The starting design is an 89-residue minibinder that lays two helices against a DUF2513 domain-containing protein from Planctomycetaceae. All structures and effects described here are computed predictions, and real binding may differ.

Target sequence: MKRDMNLIRELLLFYESDCSLPYPDAHDDVIAQHIIWLIEADLIAGRLADSSASGSPRFFFPIDGRVIENNGQEYNYFPLTWNGCEFIDAARDETRWNKTMSIVGGLTFEVIKTYLQTLIVQSVTGLKS

Starting design: SEKEQRAEAKIRFLARTAKEMKEDKEIIKKFKGSELYELLREIYKMNLRSFIIKVEDLIKFMRENGLDSPKDIKILEKAKKDFEELLND

This is the structural model for those sequences.
């Protein structure tokens, strides 16, 4: 399964909002795999259960079983880590995100993150005010 | 244990990252001749150096905590070798 950077951004925004934004529109297995990857990358806080085969975890759990209700639906709550907050601070701006995705969207997560952070630094250091 | 689960997660992340960064090299080559190319190369190298350190730190943590199974260490050493080859290419 290939990483979907837009889904990653949507999931992080969803959890940052305390599950108040629309839940991402993707297949449950795709979302589950991305939640596993977000936990592995230390972008959200969660627990992974041991895998029975192939070195891939099959199960994930929220820290302390936390659940949030939104519009009559219950969601497991995965709070952002410090790293997740740093990423979403860089990725929140839709214009910057869309530009980044058009240029380097095919690259690894860390390269995309560093590129976004470089754009922010250039924006701040380029301002005369 | 929590330490064991966290180490397993980091192993999977680092091994996957090593595979993906091999692909990044070919994508970045498509920018040759642009001003963006040098920026992307420097970002790429910086991240490779960071991942080498992360692999080394994880191996040390695993040895200190008795989590250093030969299988897991072999996976991490392969990831480190892959990062080093990409950095020195």
């Amino acid at each position: 399964m290939k990483r979907d950077m837009n889904l990653i951004r949507e999931l992080l925004l969803f959890y940052e909002s305390d599950c108040s934004l629309p839940y991402p529109d993707a297949h449950d297995d795709v979302i589950a795999q991305h939640i596993i990857w977000l936990i592995e990358a230390d972008l959200i806080a969660g627990r992974l259960a041991d895998s029975s085969a192939s070195g891939s975890p099959r199960f994930f759990f929220p820290i302390d079983g936390r659940v949030i209700e939104n519009n009559g639906q219950e969601y497991n709550y995965f709070p952002l880590t410090w790293n997740g907050c740093e990423f979403i601070d860089a990725a929140r701006d839709e214009t910057r995100w869309n530009k980044t995705m058009s240029i380097v969207g095919g690259l690894t997560f860390e390269v995309i993150k560093t590129y976004l952070q470089t754009l922010i630094v250039q924006s701040v250091t380029g301002l005369k005010s | 244990s929590e330490k064991e689960q966290r180490a397993e997660a980091k192993i999977r992340f680092l091994a996957r990252t090593a595979k993906e960064m091999k692909e990044d090299k070919e994508i970045i080559k498509k920018f040759k001749g642009s001003e963006l190319y040098e920026l992307l190369r420097e970002i790429y190298k910086m991240n490779l150096r960071s991942f080498i350190i992360k692999v080394e730190d994880l191996i040390k943590f695993m040895r200190e905590n008795g989590l250093d199974s030969p299988k897991d260490i072999k996976i991490l050493e392969k990831a480190k070798k892959d990062f080093e080859e990409l950095l020195n290419d």

The binder's first helix runs from target Trp37 and Glu40 to a target loop bearing Leu107 and Thr108. Its second helix rests on the target helix carrying Glu110, Thr114 and Tyr115.

## Candidate 1: Glu8

The binder takes methionine in place of Glu8, a first-helix residue with no lasting target contact. The mutation is expected to enhance affinity and joins the parent sequence, the best design so far. Met8 lies against target Ser51, Ser52 and Ala53, and binder Ile11 and Arg12 also engage this loop. A flexible, nonpolar side chain probably helps the loop settle against the helix.

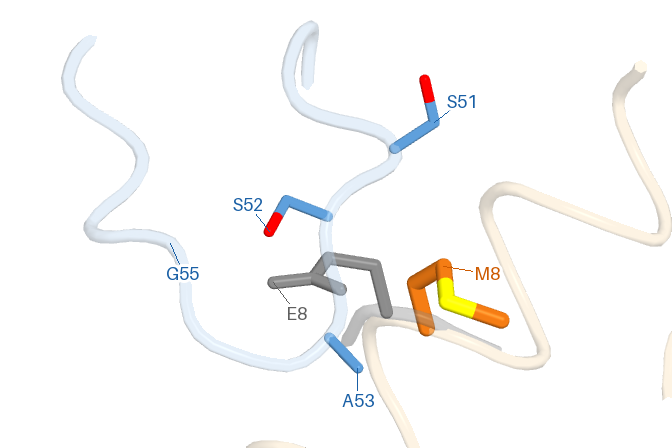
Methionine in place of Glu8 near target Ser51, Ser52 and Ala53, with the old side chain gray, the new one orange and target residues blue. Each close-up shows one of several predicted models, with close polar atoms joined by dashes; the discussion ignores those that don't recur across predictions.

## Candidate 2: Phe51

This candidate has leucine in place of Phe51, which rests on target Glu110 from the second helix. Predicted affinity rises, and the mutation is kept. Leu51 only grazes Glu110, but binder Asn47 gains a hydrogen bond to that residue's backbone, and binder Met21 reaches target Val111. Removing the ring may let these neighbors sit closer.

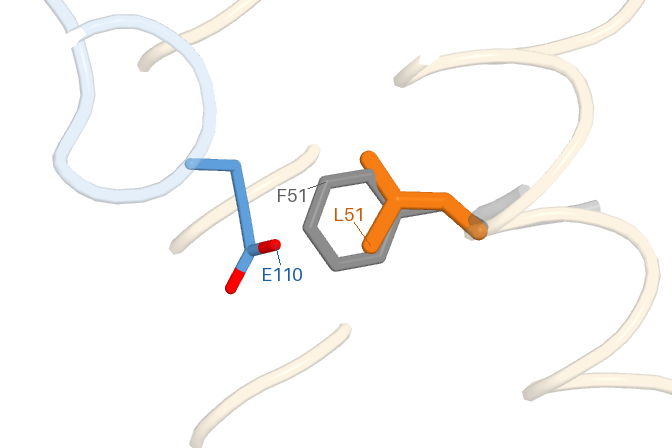
Leucine in place of Phe51 near target Glu110.

## Candidate 3: Ile43

Leucine in place of Ile43 alters a second-helix contact with target Val111, Thr114 and Tyr115. Affinity is expected to hold steady, so the parent sequence stays. Leu43 trades Val111 for target Thr118, suggesting that either aliphatic shape fits.

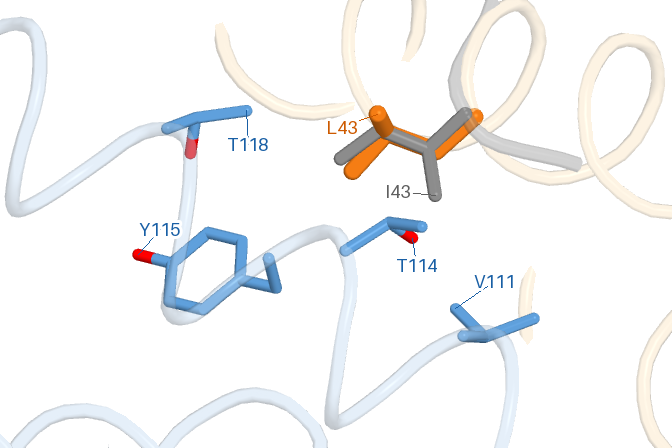
Leucine in place of Ile43 among target Val111, Thr114, Tyr115 and Thr118.

## Candidate 4: Leu51

Histidine goes in place of Leu51, which lightly brushes target Glu110. This is expected to reduce affinity and is dropped. His51 presses against Glu110, while the contacts that binder Met21 and Asn47 gained with leucine disappear. As with phenylalanine, a ring seems to hinder the neighboring fit.

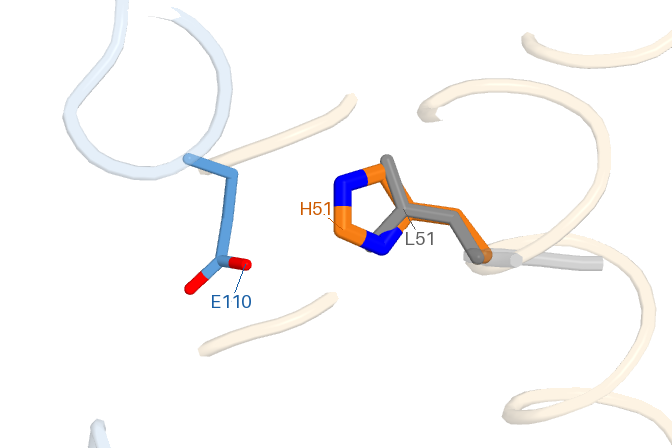
Histidine in place of Leu51 near target Glu110.

## Candidate 5: Asp24

Valine in place of Asp24 changes a first-helix residue that touches target Leu107 and hydrogen bonds to the backbone and side chain of target Thr108. Predicted affinity falls sharply. The pose shifts, moving Val24 onto target Glu110 and Val111 and parting binder Met8 and Ile11 from target Ala53. Valine's side chain cannot accept hydrogen bonds, so an anchor is probably lost.

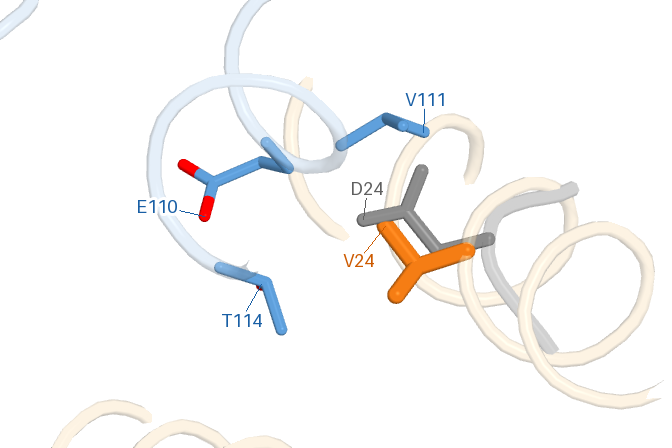
Valine in place of Asp24 near target Glu110, Val111 and Thr114, with the old binder overlaid on the new pose.

## Candidate 6: Arg16

The first helix receives valine in place of Arg16, which lies on target Trp37 and forms a salt bridge with target Glu40. The mutation is expected to reduce affinity greatly. Val16 loses both contacts and only skims target Arg3; the site appears to need arginine's reach and positive charge.

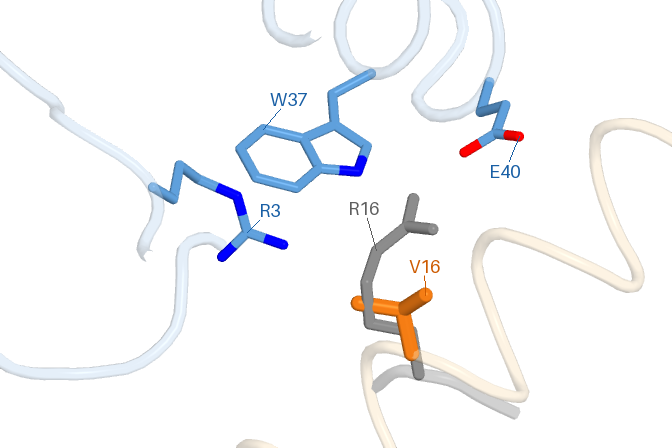
Valine in place of Arg16 near target Arg3, Trp37 and Glu40.

## Candidate 7: Arg12

Glutamine stands in place of Arg12, which pairs with target Glu40, hydrogen bonds to the target's Ser52 backbone and touches its Ala53 and Pro57. Weaker binding is predicted. Gln12 merely rests on Glu40, and binder Met8 and Ile11 lose target Ala53. Arginine likely ties the target's helix and loop to the binder at once.

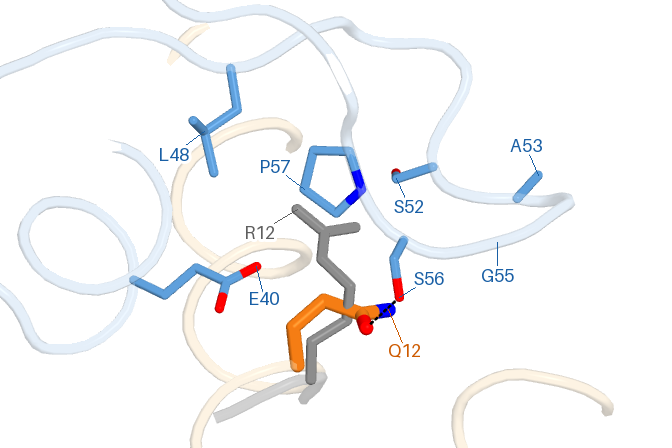
Glutamine in place of Arg12 near target Glu40, Ser52, Ala53 and Pro57.

## Candidate 8: Arg12 and Leu39

Aspartate in place of Arg12 accompanies isoleucine in place of Leu39. The arginine spans target Glu40 and the Ser52 loop, while the leucine contacts target Tyr115 and Thr118. Together they are expected to reduce affinity. The binder adopts a different pose, with Asp12 lacking a stable partner and Ile39 against target Ala90, Arg96, Trp97 and Thr100. Charge reversal may contribute, but this candidate cannot separate the two effects.

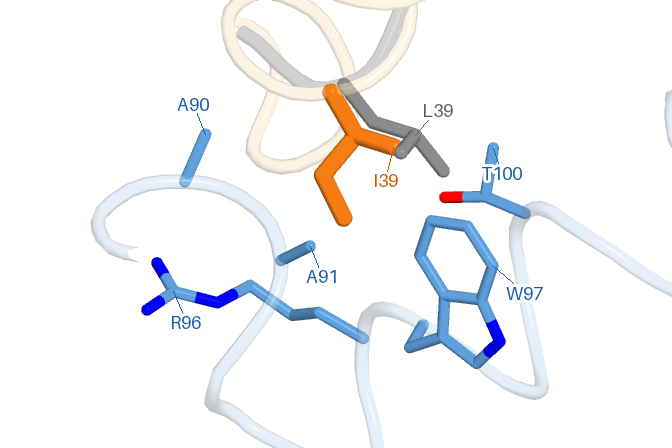
Isoleucine in place of Leu39 near target Ala90, Arg96, Trp97 and Thr100, with the old binder overlaid on the new pose.

## Candidate 9: Arg12

Glycine in place of Arg12 removes the side chain linking target Glu40 and Ser52. A large loss of affinity is expected. Gly12 holds no target contact, and binder Met8 and Ile11 again release target Ala53. Glycine may also loosen the helix, which could explain why it fares worse than glutamine.

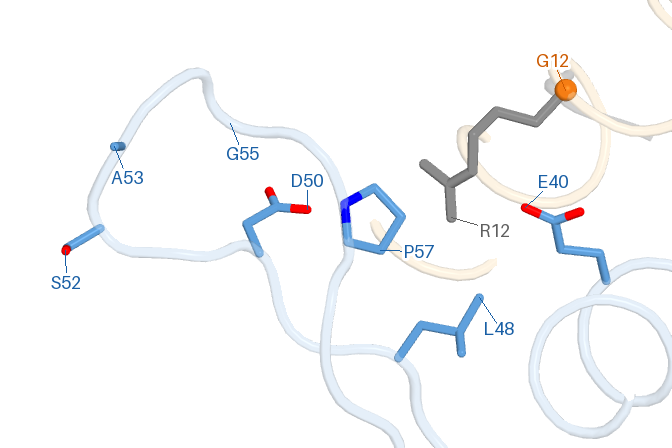
Glycine in place of Arg12 near target Glu40, Ser52, Ala53 and Pro57.

## Candidate 10: Met8 and Asp24

This candidate combines tryptophan in place of Met8, on target Ser51 to Ala53, with valine in place of Asp24, on target Leu107 and Thr108. Modelled affinity drops steeply. Trp8 keeps its loop contacts and adds target Asp50, while Val24 stays in position without the hydrogen bonds. Since this valine is costly alone, it is the likelier cause, and tryptophan's own effect is unresolved.

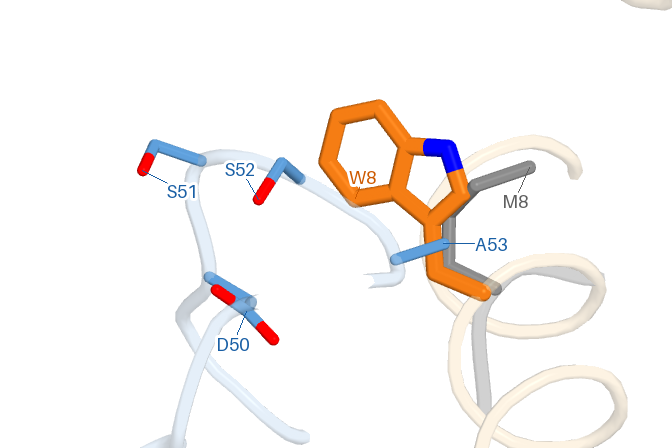
Tryptophan in place of Met8 beside target Asp50 to Ala53.

## Candidate 11: Gln5 and Asn47

Asparagine in place of Gln5 comes with serine in place of Asn47. Gln5 hydrogen bonds to the target's Ala49 backbone, and Asn47 to its Glu110 backbone and Thr114. The pair is expected to enhance affinity, and both enter the parent sequence. Asn5 touches target Arg47 and bonds to the backbone of target Leu48; Ser47 retains both hydrogen bonds and adds target Val111. Binder Glu2 also pairs with target Arg47, although some contacts with target Trp37 and Thr108 lapse. Shorter polar side chains may allow a closer fit, but neither can be credited alone.

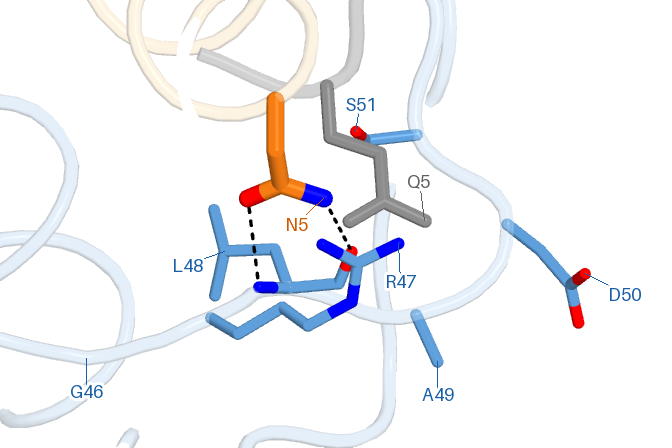
Asparagine in place of Gln5 near target Arg47, Leu48 and Ala49.

## Candidate 12: Asn5

Glutamate is tried in place of Asn5, which contacts target Arg47 and Leu48. Predicted affinity is about the same, and asparagine stays. Glu5 forms a salt bridge with Arg47 as binder Glu2 loses its own, so the exchange probably cancels out.

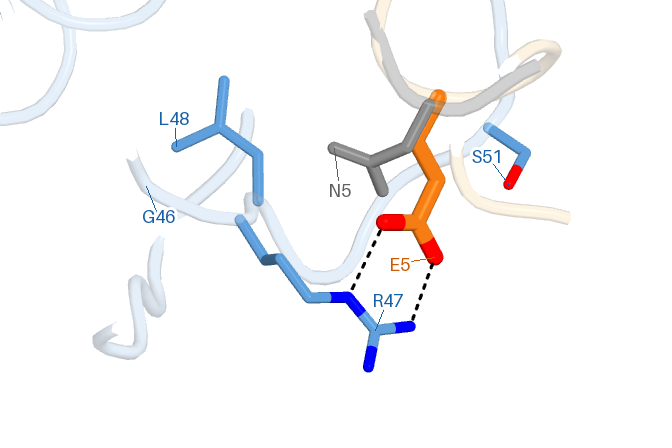
Glutamate in place of Asn5 near target Arg47 and Leu48.

## Candidate 13: Ser1

Aspartate in place of Ser1 changes the binder's N-terminus, which has no persistent target contact. No appreciable change in affinity is expected, and serine remains. Asp1 likewise finds no partner, the likely reason its charge matters little.

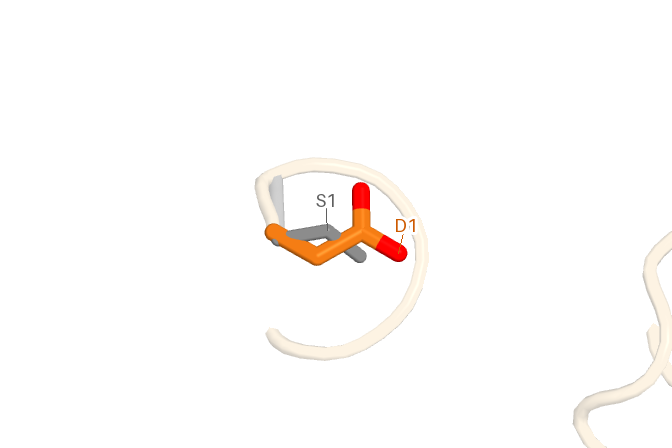
Aspartate in place of Ser1, with no target residue near enough to show.

## Candidate 14: Glu20

The binder carries glutamine in place of Glu20, which pairs with target Arg3 and hydrogen bonds to target Thr108. This is expected to leave affinity similar and is not retained. Gln20 loses the salt bridge but bonds to Thr108 through its backbone, and binder Asp24 regains a bond to that threonine, perhaps compensating.

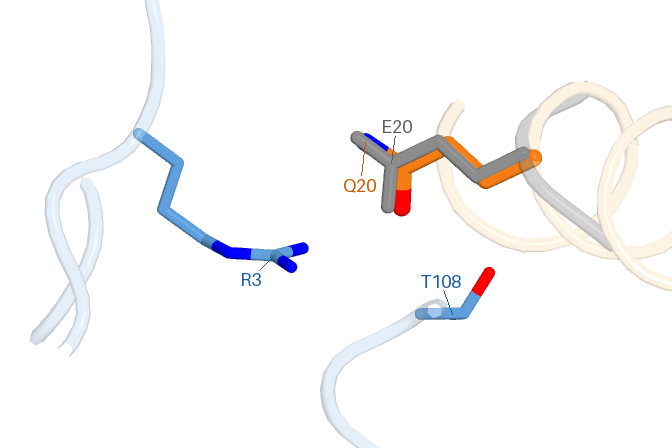
Glutamine in place of Glu20 near target Arg3 and Thr108.

## Candidate 15: Arg16 and Leu51

Glutamate in place of Arg16 and histidine in place of Leu51 alter contacts with target Glu40 and Glu110, respectively. The combination is expected to reduce affinity severely. No reliable pose emerges, so new contacts cannot be assigned. Repulsion between binder Glu16 and target Glu40 is plausible, and the histidine is already unfavorable alone in an earlier parent sequence.

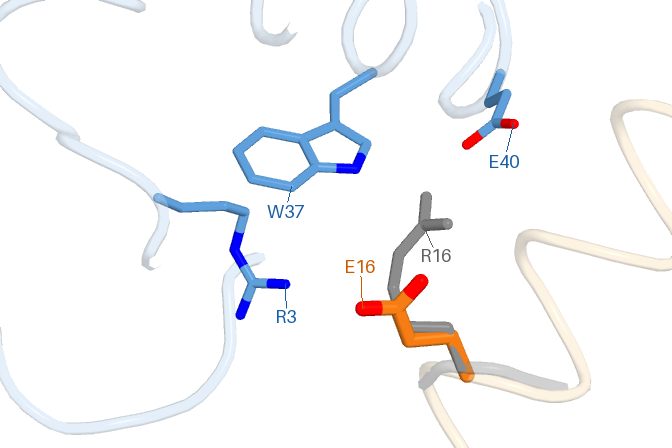
Glutamate in place of Arg16, shown with target Arg3, Trp37 and Glu40.

## Candidate 16: Arg12

Aspartate in place of Arg12, the partner of target Glu40 and Ser52, now appears alone. Computed affinity declines. Asp12 finds a salt bridge with target Arg58 but sits near the negative Glu40, and binder Met8 and Ile11 lose their loop contacts. Those costs apparently outweigh the new pairing.

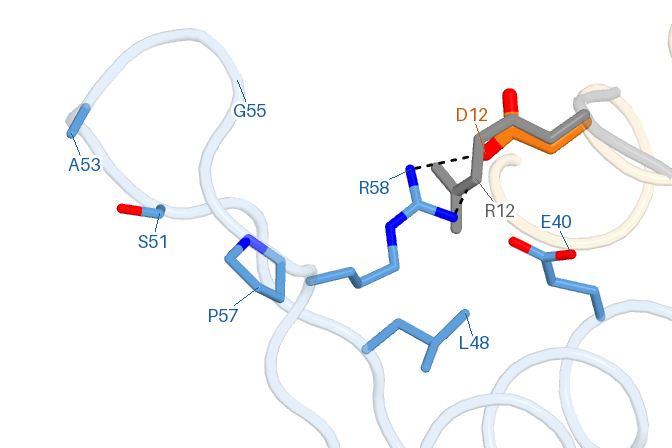
Aspartate in place of Arg12 near target Glu40, Ala53 and Arg58.

## Candidate 17: Met8 and Lys10

Phenylalanine in place of Met8, on target Ser52 and Ala53, is paired with arginine in place of Lys10, on target Asp42. Expected affinity is essentially unchanged, and neither is kept. Phe8 adds target Ser51 and Arg10 forms a salt bridge with Asp42, but binder Glu2 loses target Arg47, possibly offsetting the gains.

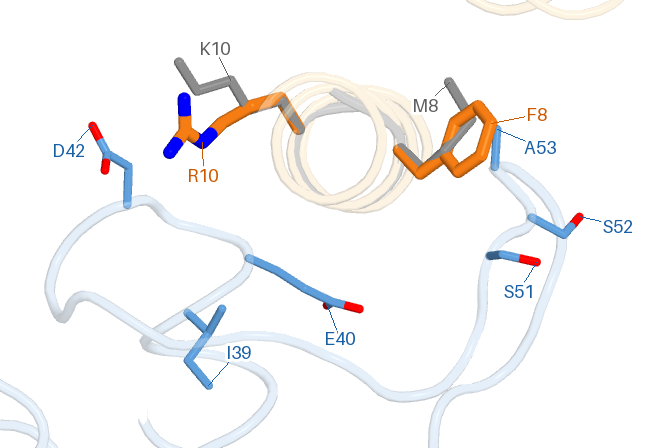
Phenylalanine in place of Met8 and arginine in place of Lys10 near target Asp42 and Ser51 to Ala53.

## Candidate 18: Met21

The first helix takes phenylalanine in place of Met21, which lies against target Thr108 and Val111. The mutation is expected to reduce affinity. Phe21 adds target Glu110, but binder Ser47 stops packing there and binder Glu20 loses its hydrogen bond to Thr108. The rigid ring may crowd a site that accommodates flexible methionine.

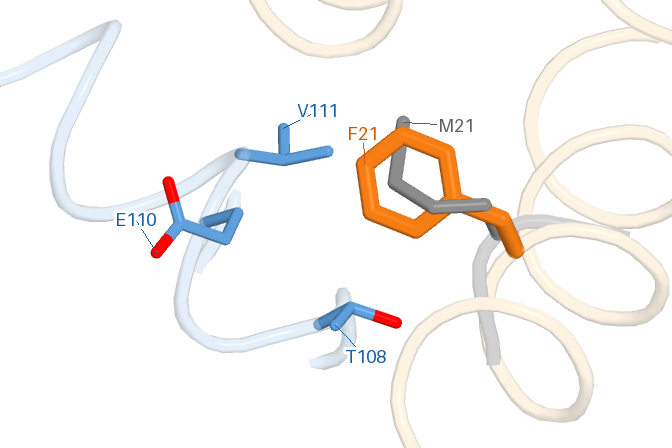
Phenylalanine in place of Met21 near target Thr108, Glu110 and Val111.

## The resulting design

Candidate 11 is the best overall, carrying Asn5, Met8, Ser47 and Leu51. Its interface is confidently modelled, and its predicted affinity is far above that of the starting design.

Final sequence: SEKENRAMAKIRFLARTAKEMKEDKEIIKKFKGSELYELLREIYKMSLRSLIIKVEDLIKFMRENGLDSPKDIKILEKAKKDFEELLND

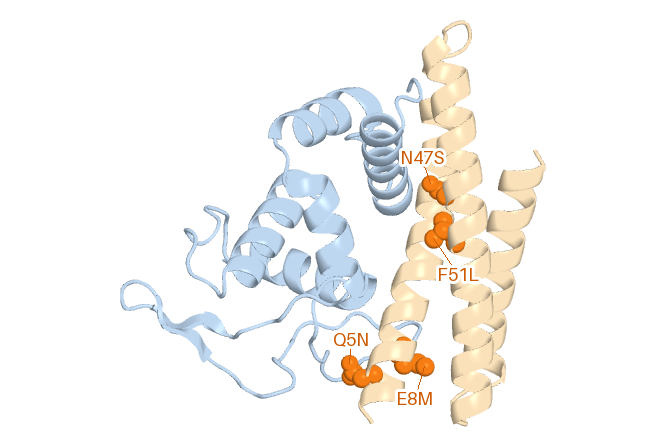
The final complex, with the target pale blue, the binder pale orange and the mutated side chains as orange spheres.

## What the predictions favor

The predictions favor three anchors on the binder's first helix: Arg12 and Arg16 for target Glu40, with Arg12 also holding the target's Ser52 loop, and Asp24 for hydrogen bonding to target Thr108. Around these, they favor a nonpolar residue such as methionine at binder position 8, methionine at 21, an aliphatic side chain at 43, leucine at 51 and, as a pair, short polar residues at 5 and 47. Binder positions 1, 5 and 20 tolerate the polar alternatives tried.

The changes to avoid, by these predictions, are shorter or acidic residues at binder positions 12 and 16, valine at 24, and rings at 21 or 51 beside target Glu110.